# Mutating a nanobody against a Streptomyces protein

The target is a peptidoglycan binding-like domain-containing protein from Streptomyces.

Target sequence: MTHHHKAATVLAAGLLAATAATGVAATTASAAEPTAPSVSASCSWRTNLGFYCGYDTRNVYSDYGDSGRQVKEIQALLRFRGIGIGPDGIDGRFGKDTRSAVKKFQRSWHLNDDGIVGPNTWTYLRTGV

Starting nanobody, numbered sequentially along the chain: EVQLVESGGGLVQAGGFLRLSCELRGSVSSSDGFAWFRQAPGKEREFVAGMGLNTFYAEFVKGRFTISRDNAKSTVYLQMSSLKPEDTAIYFCARHEPPRRRNPPSPPVYWGRGTQVTVSS

Structure prediction before any mutation:
Amino acid sequence: MTHHHKAATVLAAGLLAATAATGVAATTASAAEPTAPSVSASCSWRTNLGFYCGYDTRNVYSDYGDSGRQVKEIQALLRFRGIGIGPDGIDGRFGKDTRSAVKKFQRSWHLNDDGIVGPNTWTYLRTGV
Amino acid sequence: EVQLVESGGGLVQAGGFLRLSCELRGSVSSSDGFAWFRQAPGKEREFVAGMGLNTFYAEFVKGRFTISRDNAKSTVYLQMSSLKPEDTAIYFCARHEPPRRRNPPSPPVYWGRGTQVTVSS
């Protein structure tokens, strides 16, 4: 192991003038702020389908415990409308957070809020605003 | 009967601003969803902005447009800024009513006639 040349310098604070400039950059590093809609989940309107977020064009019945691209599509369609889907994001796993988001969506449309994505819930995910 | 009347379209130079209005005639509920769509000649209608539980936007908007509403005036707006020639289209207002019963086959939708927006380079 070479000594941090210093390496030292460990890079770290190092190097004052530069660190001064880079240190200030940290003040703007609030990039952790969630601001824009998910880029990986951008959704567009398609004739004959409705909203499509890039994961699955099929409207597969989905419930707690399911996984796959259809679950990613559900999660993306919910997030697109600003409904929180939990910290794991669009992970394709239909867990508690996805079920809660589905129920919130269903309630906003006066659907049965059973947390199950069947034909009626799919229709509203695809075409409802 | 619900009617939607769009206005505010016109000719504007690139980089310009427009505010589209959609006057809502008839009963308006706080639970109604509203949207703006657009259609250029020879193209399919595409989503621009929506206001349901939250506001949300098509990717191409990139912060340039804002949907809002004024309940006192029964009006929904689309504030458009940094307009580009590719924004040239007929803009349509849409109203999505919550269904009267659970598990309906599709949401009721009402469309306006549209208002033309033309952005010159």
């Amino acid at each position: 192991m070479t000594h941090h040349h210093k390496a030292a310098t460990v890079l770290a604070a190092g190097l004052l003038a530069a660190t001064a400039a880079t240190g200030v950059a940290a003040t703007t590093a609030s990039a952790a702020e969630p601001t824009a809609p998910s880029v990986s989940a951008s959704c567009s309107w398609r004739t004959n389908l409705g909203f499509y977020c890039g994961y699955d064009t099929r409207n597969v019945y989905s419930d707690y415990g399911d996984s796959g691209r259809q679950v990613k599509e559900i999660q993306a369609l919910l997030r697109f409308r600003g409904i929180g889907i939990g910290p794991d994001g669009i992970d394709g796993r239909f867990g508690k957070d996805t079920r809660s988001a589905v129920k919130k969506f269903q309630r906003s449309w006066h659907l049965n809020d059973d947390g199950i994505v069947g034909p009626n819930t799919w229709t509203y995910l695809r075409t409802g605003v | 009967e619900v009617q939607l009347v769009e206005s505010g379209g016109g000719l504007v130079q690139a980089g310009g601003f427009l505010r589209l209005s959609c006057e809502l005639r008839g009963s308006v509920s706080s639970s109604d969803g509203f949207a703006w769509f657009r259609q250029a000649p020879g193209k399919e209608r595409e989503f621009v902005a929506g206001m349901g539980l939250n506001t949300f936007y098509a990717e191409f908007v990139k912060g340039r447009f804002t949907i809002s509403r004024d309940n006192a005036k029964s009006t929904v707006y689309l504030q458009m800024s940094s307009l580009k020639p590719e924004d040239t289209a007929i803009y349509f207002c849409a109203r999505h009513e919550p269904p009267r019963r659970r598990n309906p086959p599709s949401p009721p939708v009402y469309w306006g006639r549209g208002t033309q927006v033309t952005v010159s380079s």

All structures and binding outcomes here are computed predictions, not measurements.

## N54D and S106F

Q: Binder Asn54 hydrogen-bonds to the backbone of target Arg81 and Gly82, and binder Ser106's backbone bonds to target Tyr124. What do N54D and S106F do to the interaction?

A: They are predicted to loosen it greatly, so the starting design stays. Asp54 has no lasting contact, while Phe106 rests against target Thr123 and Thr127. Aspartate's side chain cannot donate hydrogen bonds, which may matter, but either mutation could be responsible.

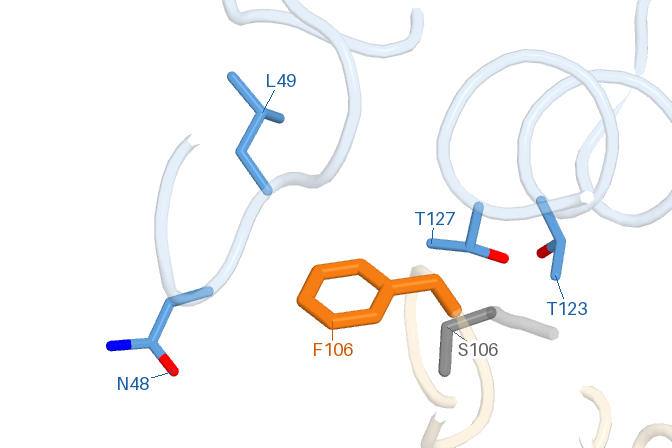
S106F near target Asn48, Leu49, Thr123 and Thr127, with the old binder overlaid on the new pose (old side chain gray, new orange, target blue). Throughout, dashed lines are the polar contacts of just the one model drawn; the text follows the consensus of the predictions, so the two can differ.

## A35I and E97K

Q: Binder Ala35 sits against target Val129, and binder Glu97 grazes target Trp109. Is A35I with E97K a predicted improvement?

A: No, a step backward, and both are dropped. The contacts are unchanged and leave the loss unexplained.

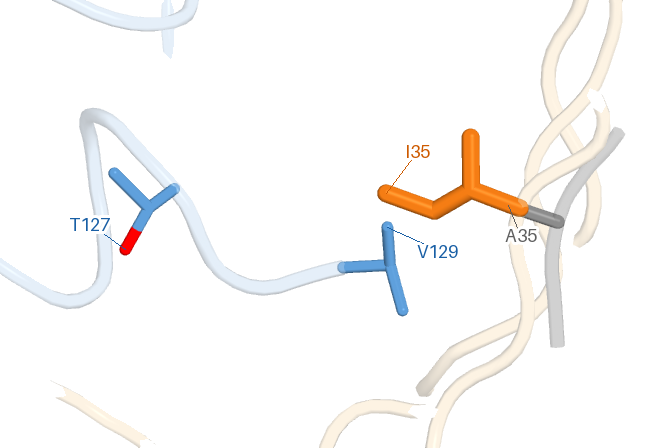
A35I beside target Thr127 and Val129.

## G52T and F56P

Q: In CDR2, Gly52 brushes target Val129, while Phe56 lies against target Phe80, Arg81 and Val129. Do G52T and F56P strengthen or weaken binding?

A: They are predicted to weaken it sharply and are discarded. The pose shifts, Thr52 meets target Trp109, and Pro56 retains only target Phe80. Losing the aromatic ring is a plausible cause, though untested alone.

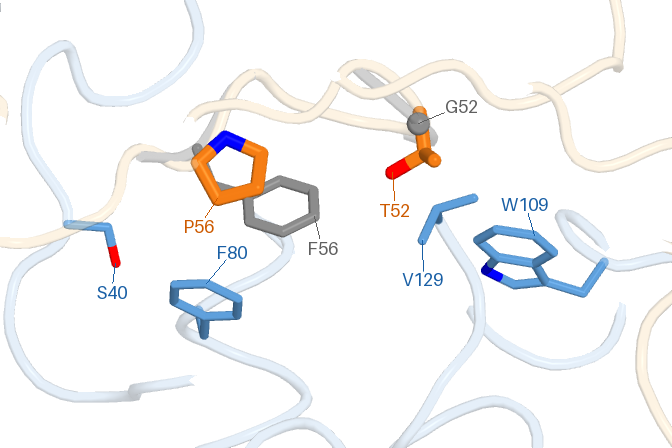
F56P and G52T with target Ser40, Phe80, Trp109 and Val129, old binder overlaid.

## R102M

Q: Arg102 in CDR3 hydrogen-bonds to the backbone of target Leu111 and leans on target Asn112. Is R102M going to bind worse?

A: Yes, worse in the prediction, so arginine stays. Met102 only skims target Asn120. Methionine cannot replace arginine's hydrogen bond, and a new one from binder Ser31 to target His110 apparently does not compensate.

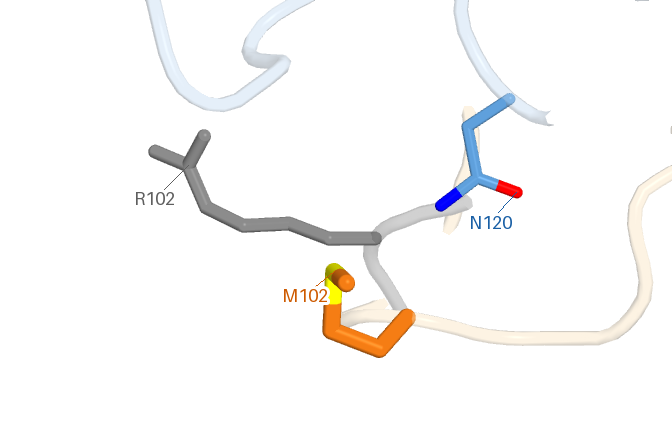
R102M near target Asn120, old binder overlaid.

## N103F and P105Y

Q: Binder Asn103 contacts target Asn112 and bonds through its backbone to target Asn120; binder Pro105 grazes target Asn120 and Thr123. Would N103F with P105Y lose grip?

A: Yes, the modelled grip loosens, and neither is kept. Phe103 trades its partners for target Pro119, and Tyr105 finds no stable contact. The lost hydrogen bond or the lost stiffness of proline could be the cost.

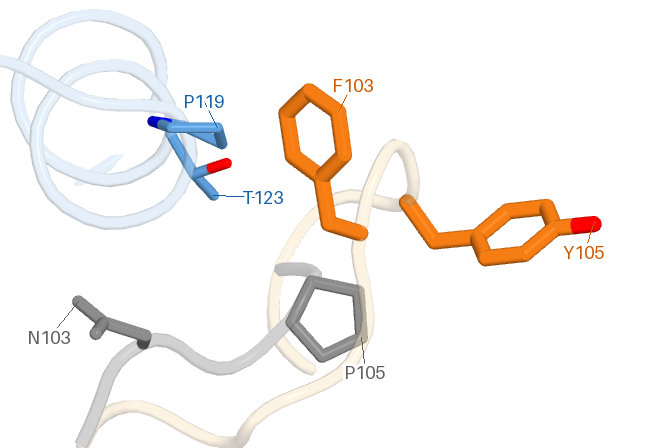
N103F and P105Y with target Pro119 and Thr123, old binder overlaid.

## G50F

Q: Gly50 in CDR2 has no consistent target contact. What does G50F do to the interaction?

A: It loosens the predicted interaction greatly, so glycine stays. Phe50 reaches target Trp109 and Val129, but binder Leu53, Phe56 and His96 lose contacts with target Ile83, Val129 and Thr127, respectively. The ring probably wedges its neighbours away.

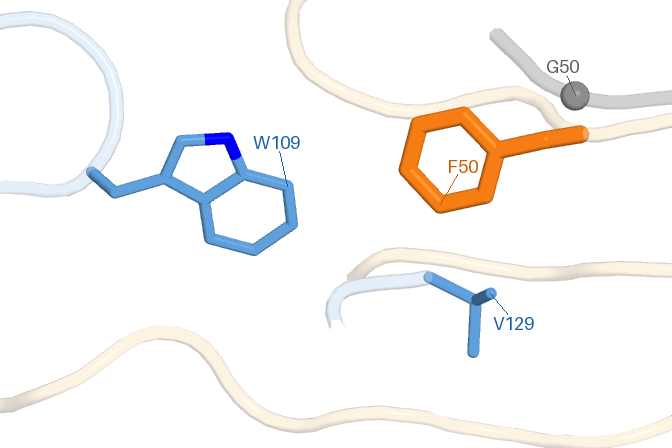
G50F beside target Trp109 and Val129.

## G52K and S106E

Q: Binder Gly52 scarcely reaches target Val129, and binder Ser106's backbone bonds to target Tyr124. Do G52K and S106E improve on the best design so far?

A: Yes, an improvement is predicted, and both carry forward. Lys52 lies against target Ser108, Trp109 and Val129 and hydrogen-bonds to Ser108's backbone. Glu106 only brushes target Thr123 and Tyr124. Lysine's long hydrocarbon stem and donor tip may suit this site, although the two effects cannot be separated.

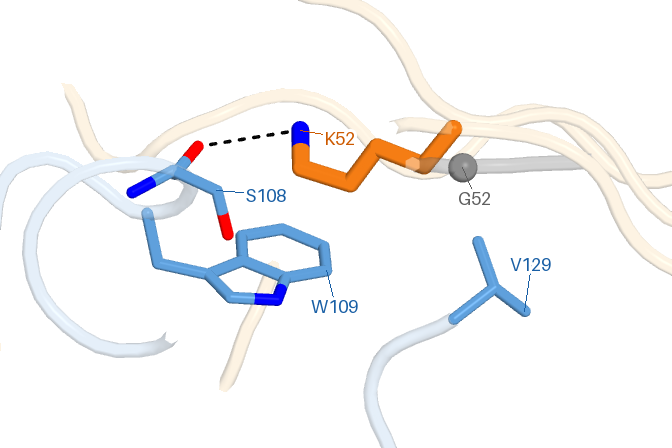
G52K with target Ser108, Trp109 and Val129.

## H96A and P108K

Q: In CDR3, His96 contacts target Trp109, Gly128 and Val129, while Pro108 has no steady partner. Do H96A and P108K strengthen or weaken binding?

A: They are predicted to strengthen it, and both are kept. Ala96 touches only target Trp109, and Lys108 finds no lasting partner. Target Val129 gains binder Phe37 but loses binder Lys52, and binder Arg102 loses a hydrogen bond to target Asn112. These contacts do not explain the gain.

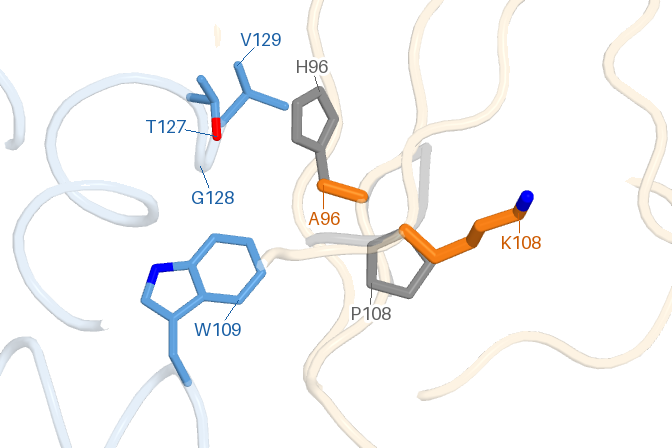
H96A and P108K with target Trp109, Thr127, Gly128 and Val129.

## A96F

Q: Binder Ala96 now rests on target Trp109 alone. Is A96F going to bind worse?

A: No, it is expected to bind better and becomes the best design so far. Phe96 covers target Trp109, Gly128 and Val129, and Val129 swaps binder Phe37 for Lys52. A nonpolar ring probably fills this largely hydrophobic site better than a methyl group.

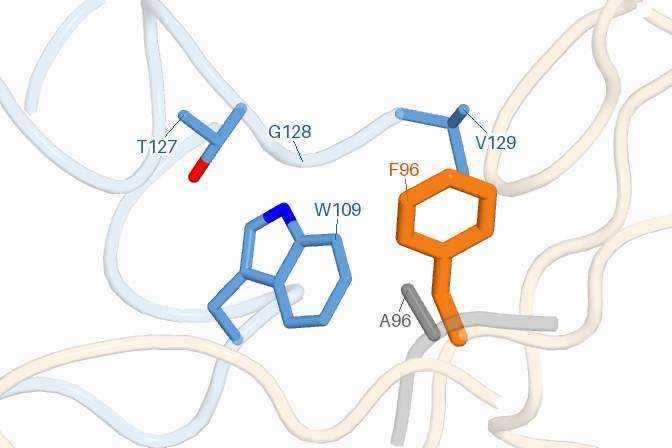
A96F with target Trp109, Thr127, Gly128 and Val129.

## L53I and R102Y

Q: Binder Leu53 nestles against target Ile83, Lys104 and Ser108; binder Arg102 now only grazes target His110 and Asn112. Would L53I with R102Y lose grip?

A: No, the predicted grip stays about the same, and neither is adopted. Ile53 keeps leucine's partners, while Tyr102 has no stable contact. Arginine may be dispensable now that its hydrogen bonding is gone.

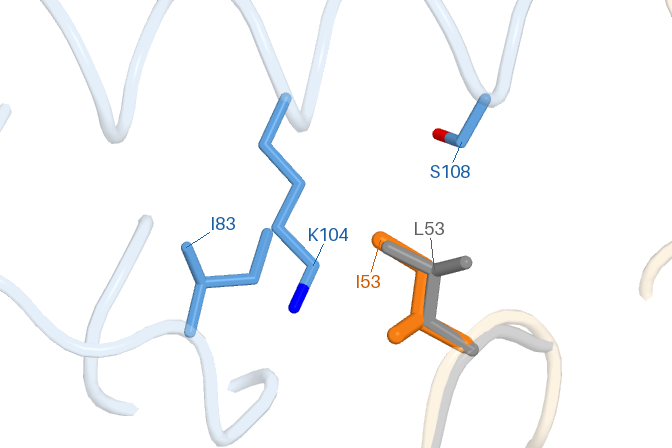
L53I with target Ile83, Lys104 and Ser108.

## E97G

Q: Glu97 in CDR3 lightly touches target Trp109. What does E97G do to the interaction?

A: Nothing notable; the modelled interaction holds, and Glu97 stays. Gly97 still grazes Trp109, and nearby loop contacts rearrange around target His110 and Thr127. The glutamate side chain seems to contribute little.

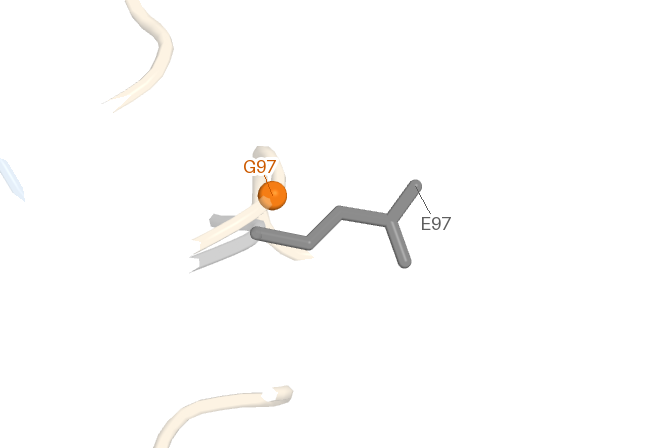
E97G, with no target residue close enough to draw.

## G33S

Q: Gly33 in CDR1 skims target Val129. Is G33S a predicted improvement?

A: No, roughly equal, so it is left out. Ser33 brushes target Trp109 and Val129, perhaps too lightly to matter. Binder Phe37 and Phe47 also reach Val129, without evident benefit.

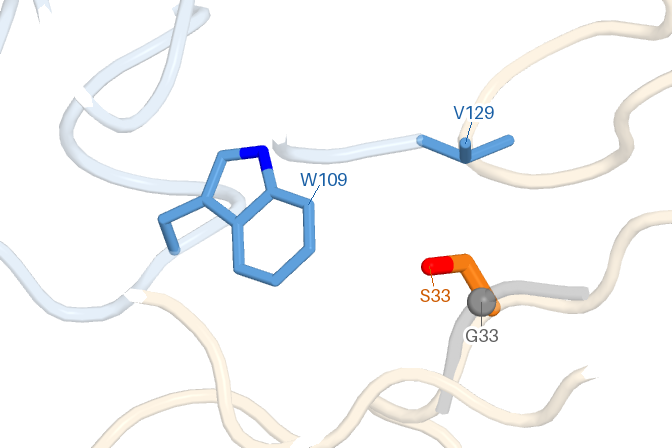
G33S near target Trp109 and Val129.

## N54Y

Q: Binder Asn54 still bonds to the backbone of target Arg81 and Gly82. Does N54Y strengthen or weaken binding?

A: Neither; predicted binding stays about level, and asparagine remains. Tyr54 lies along target Gly82, Ile83 and Lys104 and hydrogen-bonds to that lysine, plausibly offsetting the lost backbone bonds.

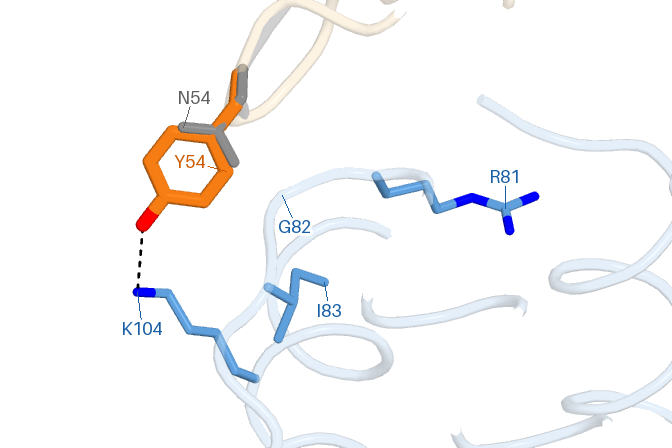
N54Y with target Arg81, Gly82, Ile83 and Lys104.

## Y57S

Q: Tyr57 in CDR2 makes glancing contact with target Phe80. Is Y57S going to bind worse?

A: No, about equally by prediction, and it is not adopted. Ser57 grazes Phe80 too, suggesting that the ring adds little here.

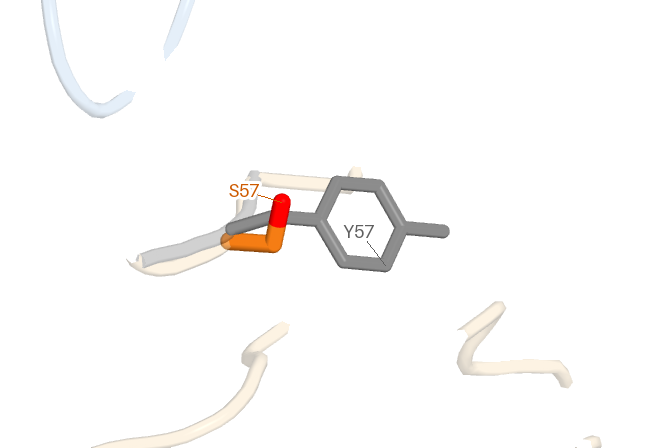
Y57S, with no target residue near enough to show.

## S31A

Q: Ser31 in CDR1 just reaches target His110. Would S31A lose grip?

A: No, the computed grip is much the same, and serine stays. Ala31 keeps that faint contact, so the hydroxyl appears unnecessary.

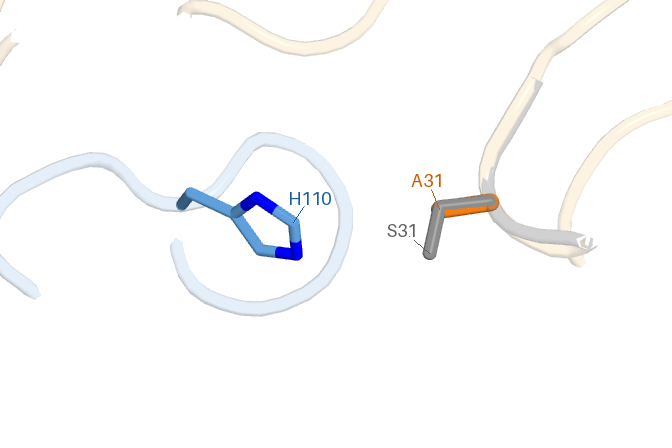
S31A beside target His110.

## E59R

Q: Glu59 in CDR2 brushes target Ser42. What does E59R do to the interaction?

A: Little; the predicted interaction holds, and glutamate stays. Arg59 skims target Ser40 and Ala41, probably too peripherally for the charge reversal to count.

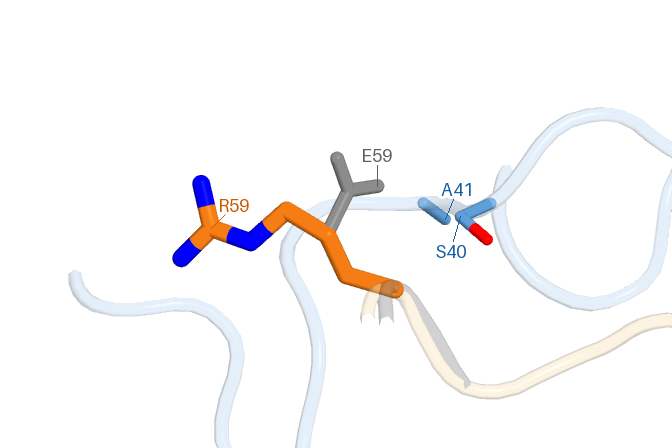
E59R near target Ser40 and Ala41, old binder overlaid.

## What this target wants from a binder

The best design overall carries G52K, H96F, S106E and P108K. It is predicted to bind far better than the start, with a confidently modelled interface.

Final sequence: EVQLVESGGGLVQAGGFLRLSCELRGSVSSSDGFAWFRQAPGKEREFVAGMKLNTFYAEFVKGRFTISRDNAKSTVYLQMSSLKPEDTAIYFCARFEPPRRRNPPEPKVYWGRGTQVTVSS

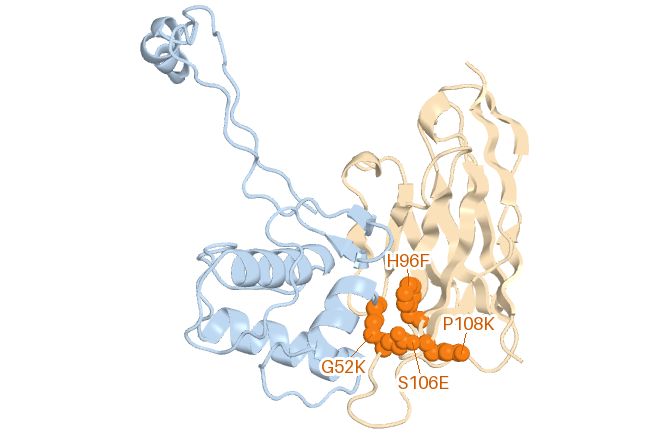
The final complex, with the target pale blue, the binder pale orange and the mutated side chains as orange spheres.

The predictions favor covering target Trp109 and Val129 with a nonpolar ring at binder position 96, the only gain traced to a single mutation. They also favor a long hydrogen-bond donor at binder position 52, though Lys52 arrived together with Glu106, whose backbone bonds to target Tyr124 in the final model.

Around that centre, binder Phe37 meets target Trp45, binder Phe47 and Phe56 share target Phe80, and binder Glu44 hydrogen-bonds to target Thr47. CDR3 prolines 98, 99, 104 and 107 line target Trp109, His110 and Tyr124. Binder position 53 accepts leucine or isoleucine, and 54 accepts asparagine or tyrosine, both neutral and able to hydrogen-bond.

The predictions argue most directly against bulk at binder position 50, and against removing Arg102 while it holds a hydrogen bond. Asp54, Pro56, Ile35, Lys97 and aromatics at binder positions 103, 105 and 106 deserve caution, though each was tried only in a pair. Mutations at the lightly touching binder positions 31, 33, 57 and 59 make little predicted difference.